A glutamate set among the largely hydrophobic side chains of a β-sheet marks this binding site. The target is a VOC family protein from Cyanophyceae, and the binder is a helical minibinder of 63 residues. All structures and binding effects described here are predicted by computation, and none has been measured.

Target sequence: MNPFQTPGAFSWCELITSDTSAAKVFYEGVFGWRFKEGTVTGAEYSVIEVEGREIGGISPVPASSPGMKPTWGVYVTVEDLDRTLQKVEELGGTVLLPPIPIPPASRFALIQDPQGANLAVIDHGSPVG

Starting binder sequence: SKEEEEVARILEEIYELMVEKGFGLWMILQYLLEMMKEFGVNATAPTAKQLKKIKKAFKERNQ

Backbone model:
């Protein structure tokens, strides 16, 4: 199963943390995760690997925002972000962040379910209009 | 509408500025959510004026 091409599947997760080195030691100890180091736009980014599959990432809280609480984010891939957000609202959820364009063709948004749980939703490469 | 088009344009500009400053995608979501809360912005009806204030504040805080 390819979660990036399966609408409705969790496709990525990302930890934002105040101490990426300590977090990697912790999660290696707990789950046996391995890490592939790199940068995204010049910033530190560690890709989490399980049995050779990339499942998510770890990035630092930006120095400009030191009070941001460490947290996990998760992403679900959808075919049509606009229709998904309409259904979210119809079913009692909340759109926390409106669609944000990501060149060249992706868009993402942040939603909250009726009980208060947050989730990111991303639309890869669907033509607008 | 013209307002909806301008809102989308400013959101893309904010995204690009955050990318230039080294923010990963989840960091962008978290930071922007906090700024919208701080500036009292309703996510289902943001105005271009509100988003311009957020953009300016982000630039000032992340020089």
């Amino acid at each position: 199963m390819n979660p990036f091409q399966t609408p409705g599947a969790f496709s990525w997760c990302e930890l934002i943390t105040s101490d990426t080195s300590a977090a990697k030691v912790f999660y290696e100890g707990v789950f046996g995760w391995r890490f592939k180091e790199g940068t995204v736009t010049g910033a530190e980014y560690s890709v989490i690997e399980v049995e050779g599959r990339e499942i998510g990432g770890i990035s630092p809280v930006p120095a400009s925002s030191p009070g941001m609480k460490p947290t996990w984010g998760v992403y679900v891939t959808v075919e049509d972000l606009d229709r998904t957000l309409q259904k979210v609202e119809e079913l009692g959820g909340t759109v926390l962040l409106p669609p944000i364009p990501i060149p060249p063709a992706s868009r993402f948004a942040l939603i909250q379910d009726p009980q208060g749980a947050n989730l990111a939703v991303i639309d890869h490469g669907s033509p607008v209009g | 509408s013209k307002e909806e088009e301008e809102v989308a344009r400013i959101l893309e500009e904010i995204y690009e500025l955050m990318v230039e400053k080294g923010f990963g995608l989840w960091m962008i979501l978290q930071y922007l959510l906090e700024m919208m809360k701080e500036f009292g912005v309703n996510a289902t009806a943001p105005t271009a004026k509100q988003l311009k204030k957020i953009k300016k504040a982000f630039k000032e805080r992340n020089q």

That glutamate is the target's E14, which joins target Y75 in making backbone hydrogen bonds with binder W26. The binder's second helix lies across the sheet, while its first helix follows the target's stretch from P98 to P103. Each step mutates the incumbent, the best design so far, and is judged against it. Mutations always refer to the binder.

Q: Binder F23, in the loop between the first two helices, rests against target P62. What does F23I do?

A: It is disfavored by the calculation, and the starting design stays. The model cannot place the variant reliably, so its contacts are unknown. A flat aromatic ring may suit the proline better than a branched side chain does.

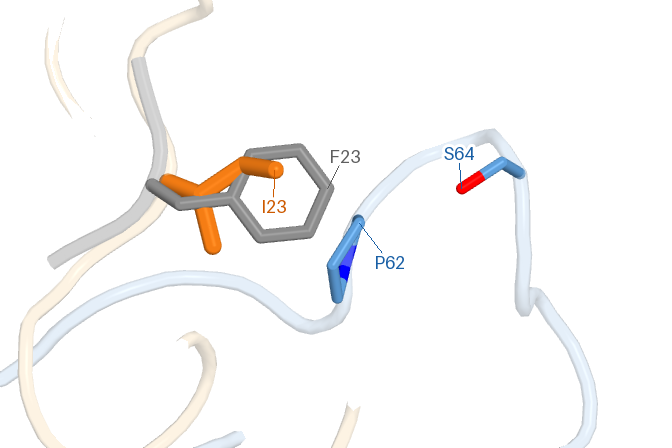
F23I is shown near target P62 and S64, with the old side chain gray, the new one orange and target residues blue. Only one of the repeated predictions is pictured each time, with dashes for its possible hydrogen bonds; a bond that most other predictions lack is treated as absent in the text.

Q: In the same loop, binder G22 only grazes target A43. How does G22W fare?

A: It is predicted to be harmless but brings no gain, and is not kept. W22 takes over the contact with target P62, and binder F23 shifts to target Y45. The gains and losses may simply cancel.

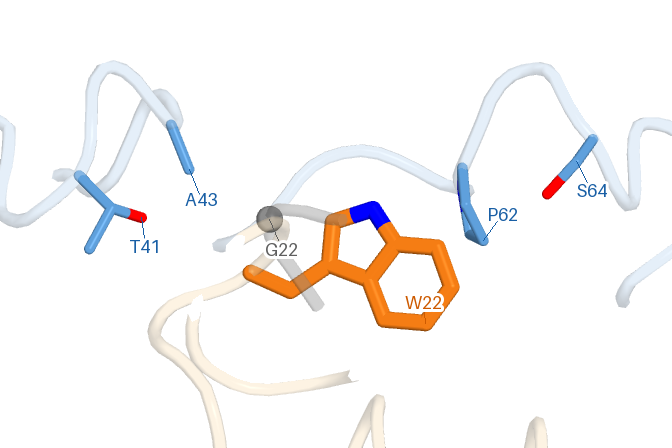
G22W is shown with target T41, A43, P62 and S64.

Q: Binder L33, on the second helix, meets target L96 and L97. What follows from L33F?

A: The predicted effect is negative, so leucine remains. No dependable binding arrangement emerges. One possibility is that the larger, rigid ring fits poorly against the target's leucines.

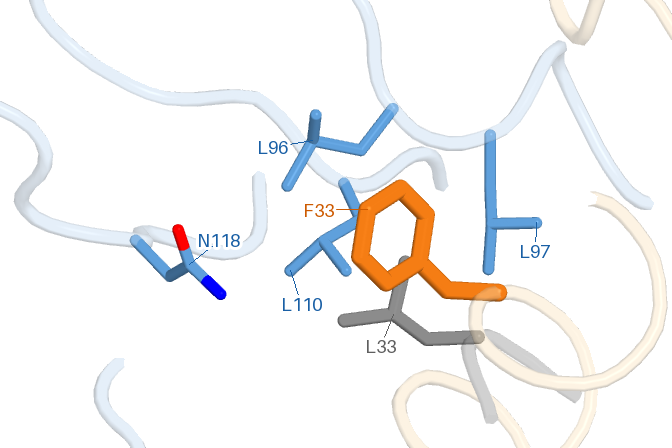
L33F is shown with target L96, L97, L110 and N118.

Q: Binder M27, early in the second helix, touches target I16 and P62. What happens with M27A?

A: It is strongly favored by the calculation and enters the incumbent. Alanine keeps those contacts and adds target M68. Its neighbor W26 gains a hydrogen bond to target T71, while giving up packing against target Y75 and A120. The smaller side chain probably lets the helix settle differently on the sheet.

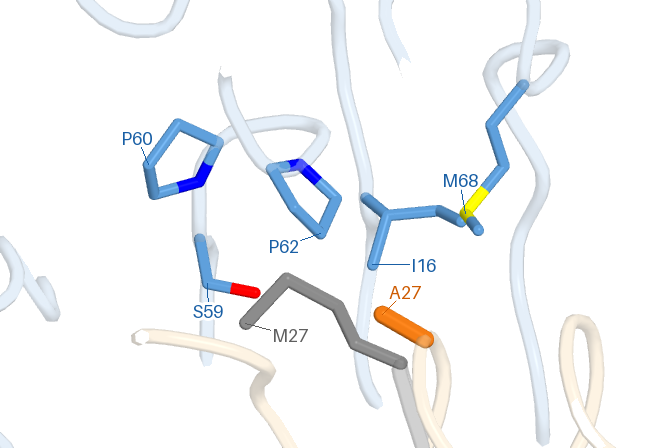
M27A is shown with target I16, S59, P60, P62 and M68.

Q: Binder E16, on the first helix, is only just within reach of target P103. Does E16I matter?

A: The predicted effect is neutral, and the incumbent is unchanged. Isoleucine makes equally marginal contact with the proline, so its hydrophobic surface probably goes unused.

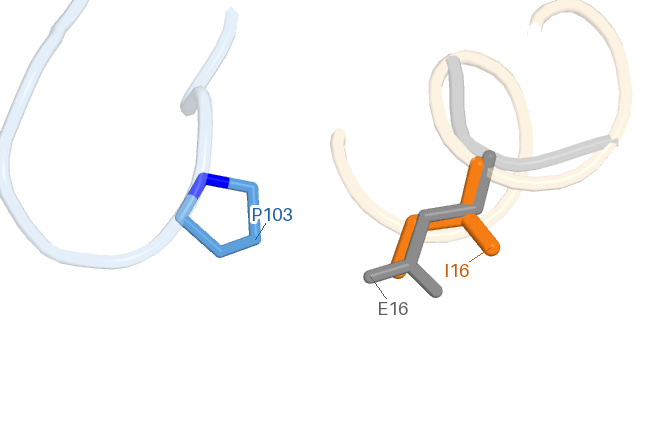
E16I is shown beside target P103.

Q: Binder A43, in a loop beyond the second helix, sits against target V95, L96 and L97. What comes of A43W?

A: It is predicted to diminish binding sharply and is dropped. Tryptophan touches target L97 and P98 but leaves V95 and L96, and binder L11 loses target P98. The large ring seems unable to lie where a methyl group tucks against the strand.

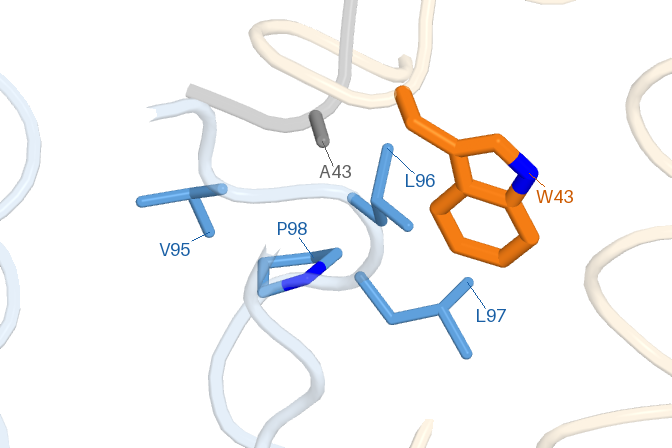
A43W is shown with target V95, L96, L97 and P98.

Q: Binder L11, on the first helix, contacts target P98, and binder A27 contacts target I16, P62 and M68. How does L11W+A27W compare?

A: This variant is far less likely to bind, by the model, and the incumbent holds. W11 adds target I100 and P101, and W27 keeps alanine's partners, but binder W26 loses its hydrogen bond to target T71. Bulk at position 27 may undo the fit that alanine allows, though either mutation could be responsible.

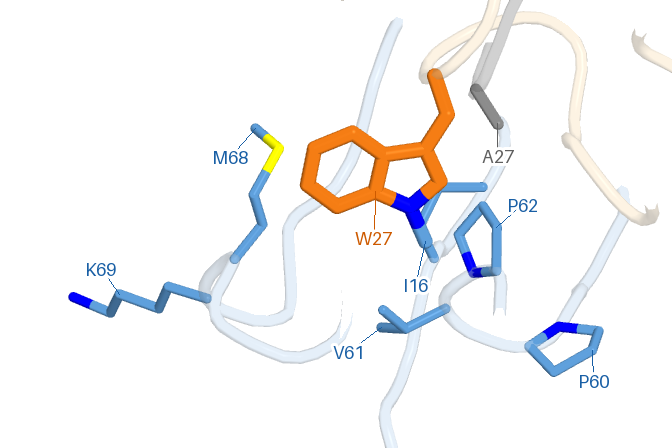
A27W is shown with target I16, P60, V61, P62, M68 and K69.

Q: Binder A8, on the first helix, brushes target P101, while binder A27 faces target I16, P62 and M68. What about A8M+A27L?

A: The pair is predicted to be harmful, and neither mutation is kept. M8 now rests on target P101, and L27 adds target S59 and a backbone hydrogen bond with target E14. Yet the bond from binder W26 to target T71 disappears again. This fits a preference for a small residue at 27, although A8M may share the blame.

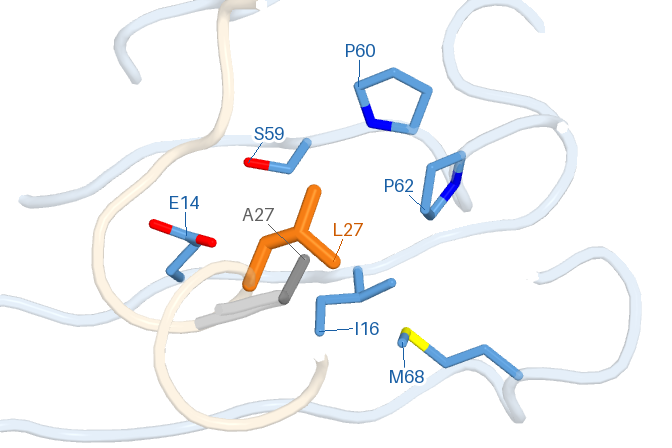
A27L is shown with target E14, I16, S59, P60, P62 and M68.

Q: Binder G24, in the loop, scarcely reaches target E14, and binder L25, opening the second helix, lies against target Y75, I102 and F108. What does G24S+L25R do?

A: It is predicted to boost binding, and both mutations join M27A in the incumbent. S24 hydrogen-bonds to target E14 and S59, while R25 keeps target I102 and F108 but loses Y75. A small hydroxyl side chain plausibly suits this polar spot, though the step does not separate the two mutations.

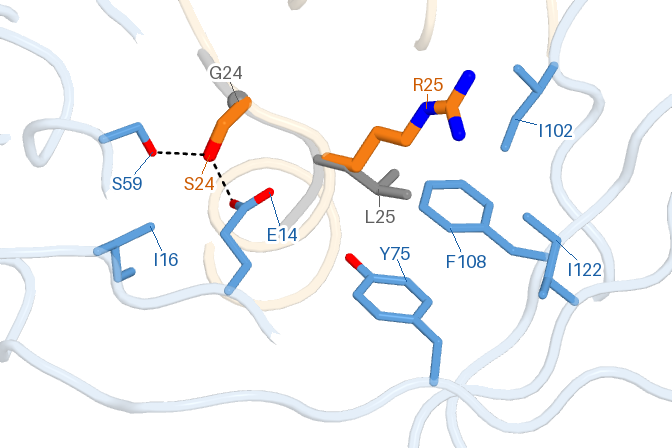
G24S+L25R is shown with target E14, I16, S59, Y75, I102, F108 and I122.

Q: Binder R25 now leans on target I102 and F108. What is the effect of R25G?

A: The calculation rates the two about equally, so arginine stays. Glycine has only glancing contact with target E14, Y75 and F108, which suggests that the arginine side chain contributes little overall. The previous gain may therefore come from S24, although removing leucine could also matter.

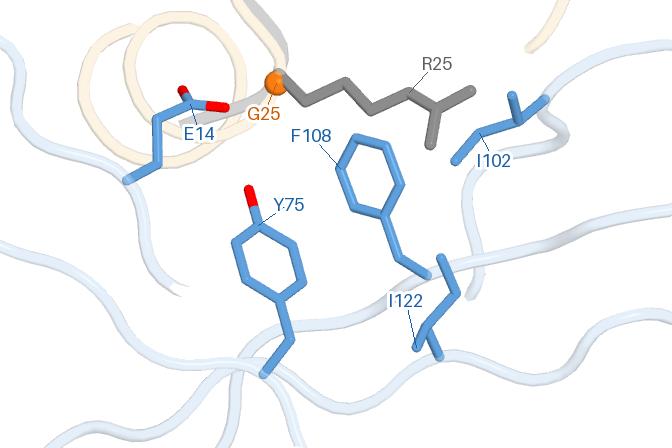
R25G is shown with target E14, Y75, I102, F108 and I122.

Q: Binder E12, on the first helix, lies across target P101 and P103. How is E12W judged?

A: The calculation disfavors it, and glutamate is retained. Tryptophan touches the same prolines and no contact changes elsewhere, so the contacts do not explain the result.

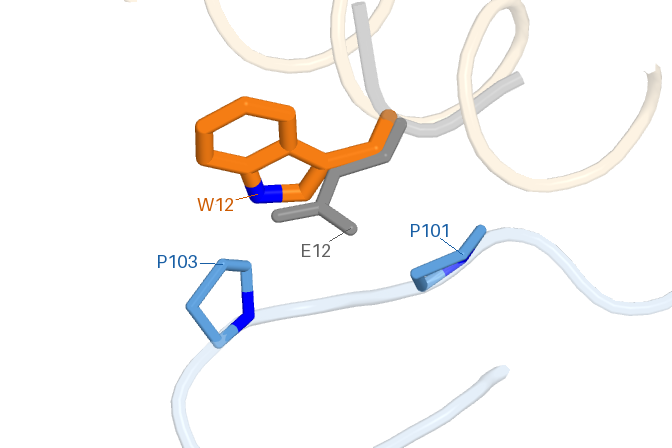
E12W is shown with target P101 and P103.

Q: One turn along, binder Y15 contacts target I100, I102, P103 and F108. Where does Y15V lead?

A: The predicted effect is strongly negative, and tyrosine stays. Valine reaches only target I102, and binder E12 loses target P103. The short side chain apparently cannot span the hydrophobic patch that the ring covers.

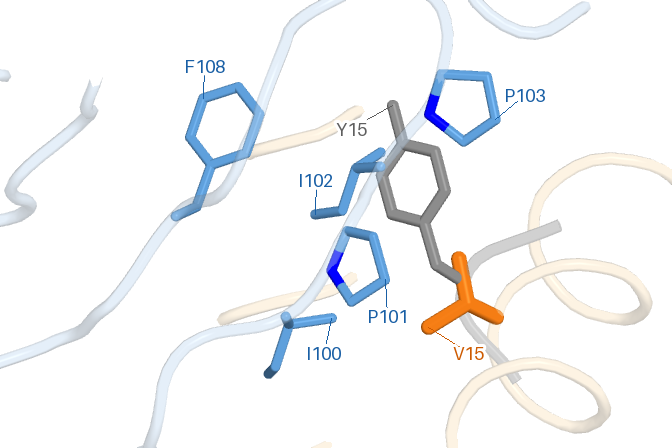
Y15V is shown with target I100, P101, I102, P103 and F108.

Q: In the incumbent, binder E16 rests on target P103 and binder F23 on target P62. What results from E16D+F23I?

A: The variant is less likely to bind, by the model, and is set aside. The shorter D16 hardly reaches its proline. I23 still touches target P62, but binder S24 loses its hydrogen bond to target S59. Since F23I alone is disfavored in the starting design, it is the likelier cause, perhaps through a change in loop shape.

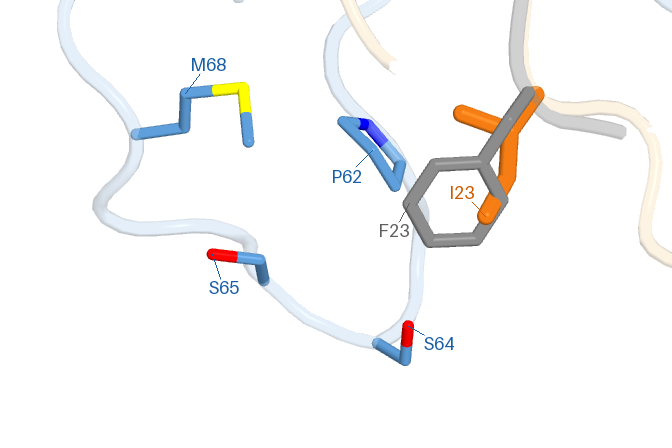
F23I is shown with target P62, S64, S65 and M68.

Q: Binder L32 and M36, a turn apart on the second helix, both touch target L97. How does L32K+M36E fare?

A: It is predicted to be very harmful and is not carried forward. The model finds no trustworthy placement for the binder. Burying charged groups against a leucine would cost them their contact with water, a likely explanation, though each mutation's share is unknown.

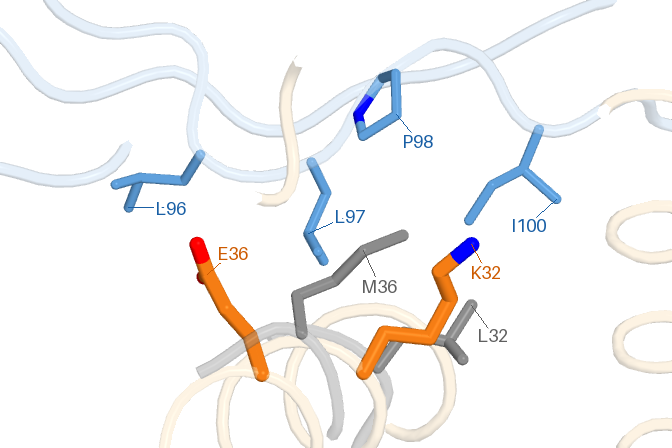
L32K+M36E is shown with target L96, L97, P98 and I100.

Q: With binder M36 still against target L97, what does M36F do?

A: It is predicted to be helpful and becomes part of the incumbent. Phenylalanine keeps target L97 and adds target P98. Its broad ring probably covers this nonpolar ridge more fully than flexible methionine does.

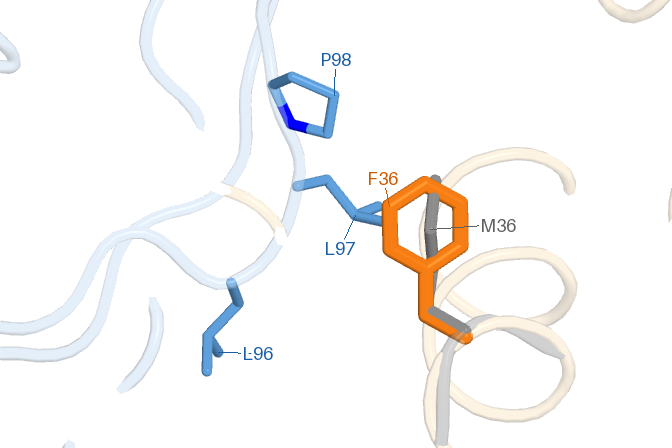
M36F is shown with target L96, L97 and P98.

Q: Binder F23 continues to lie against target P62. What happens with F23D?

A: It is predicted to diminish binding, so phenylalanine remains. Aspartate keeps the proline contact and hydrogen-bonds to the backbone of target A63. However, binder W26 loses its bond to target T71, and binder Y15 loses target I100. As with isoleucine, losing the ring may disturb how the neighboring residues sit.

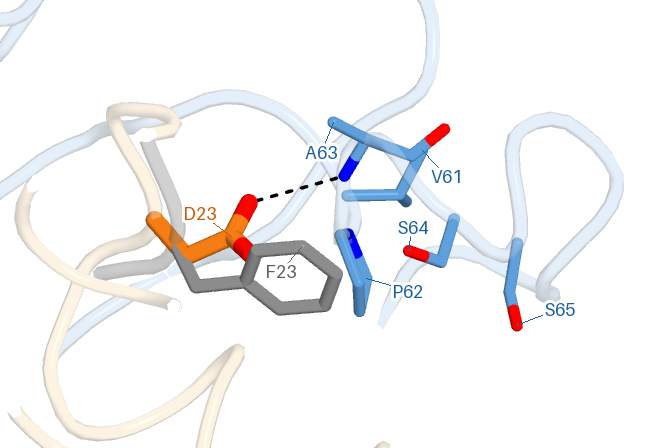
F23D is shown with target V61, P62, A63, S64 and S65.

The best design of the series carries G24S+L25R+M27A+M36F. It is strongly favored over the start by the calculation, and its interface is predicted with confidence.

Final binder sequence: SKEEEEVARILEEIYELMVEKGFSRWAILQYLLEMFKEFGVNATAPTAKQLKKIKKAFKERNQ

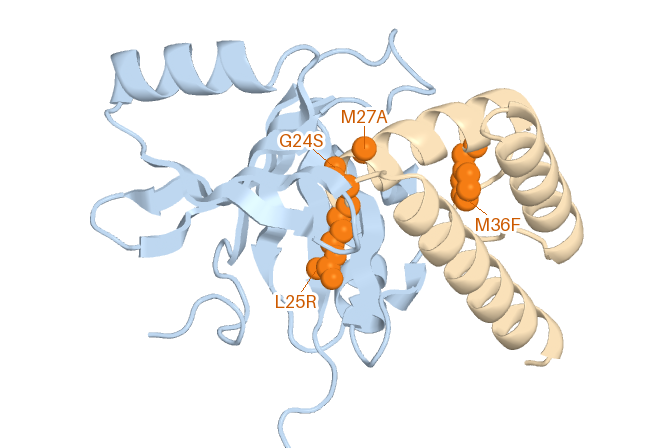
The whole final complex is shown with the target pale blue, the binder pale orange and the side chains that differ from the start as orange spheres.

At the center of this site, the predictions favor a binder that combines close packing with hydrogen bonds. Binder W26, never itself varied, lies on the sheet and bonds with target E14, Y75 and T71, and every variant seen to lose the T71 bond is disfavored. Beside it, alanine is preferred at binder position 27. Serine at 24, favored together with L25R, offers a polar partner to target E14 and S59, while position 25 accepts arginine or glycine about equally.

Around that center, the predictions favor aromatic rings at binder position 15, over target I100, I102, P103 and F108; at 23, against target P62; and at 36, against target L97 and P98. They also support keeping the binder's leucines at 32 and 33, alanine at 43 and glutamate at 12. They argue against extra bulk at binder positions 27, 33 and 43, against losing the rings at 15 and 23, and against placing a pair of charged side chains over target L97.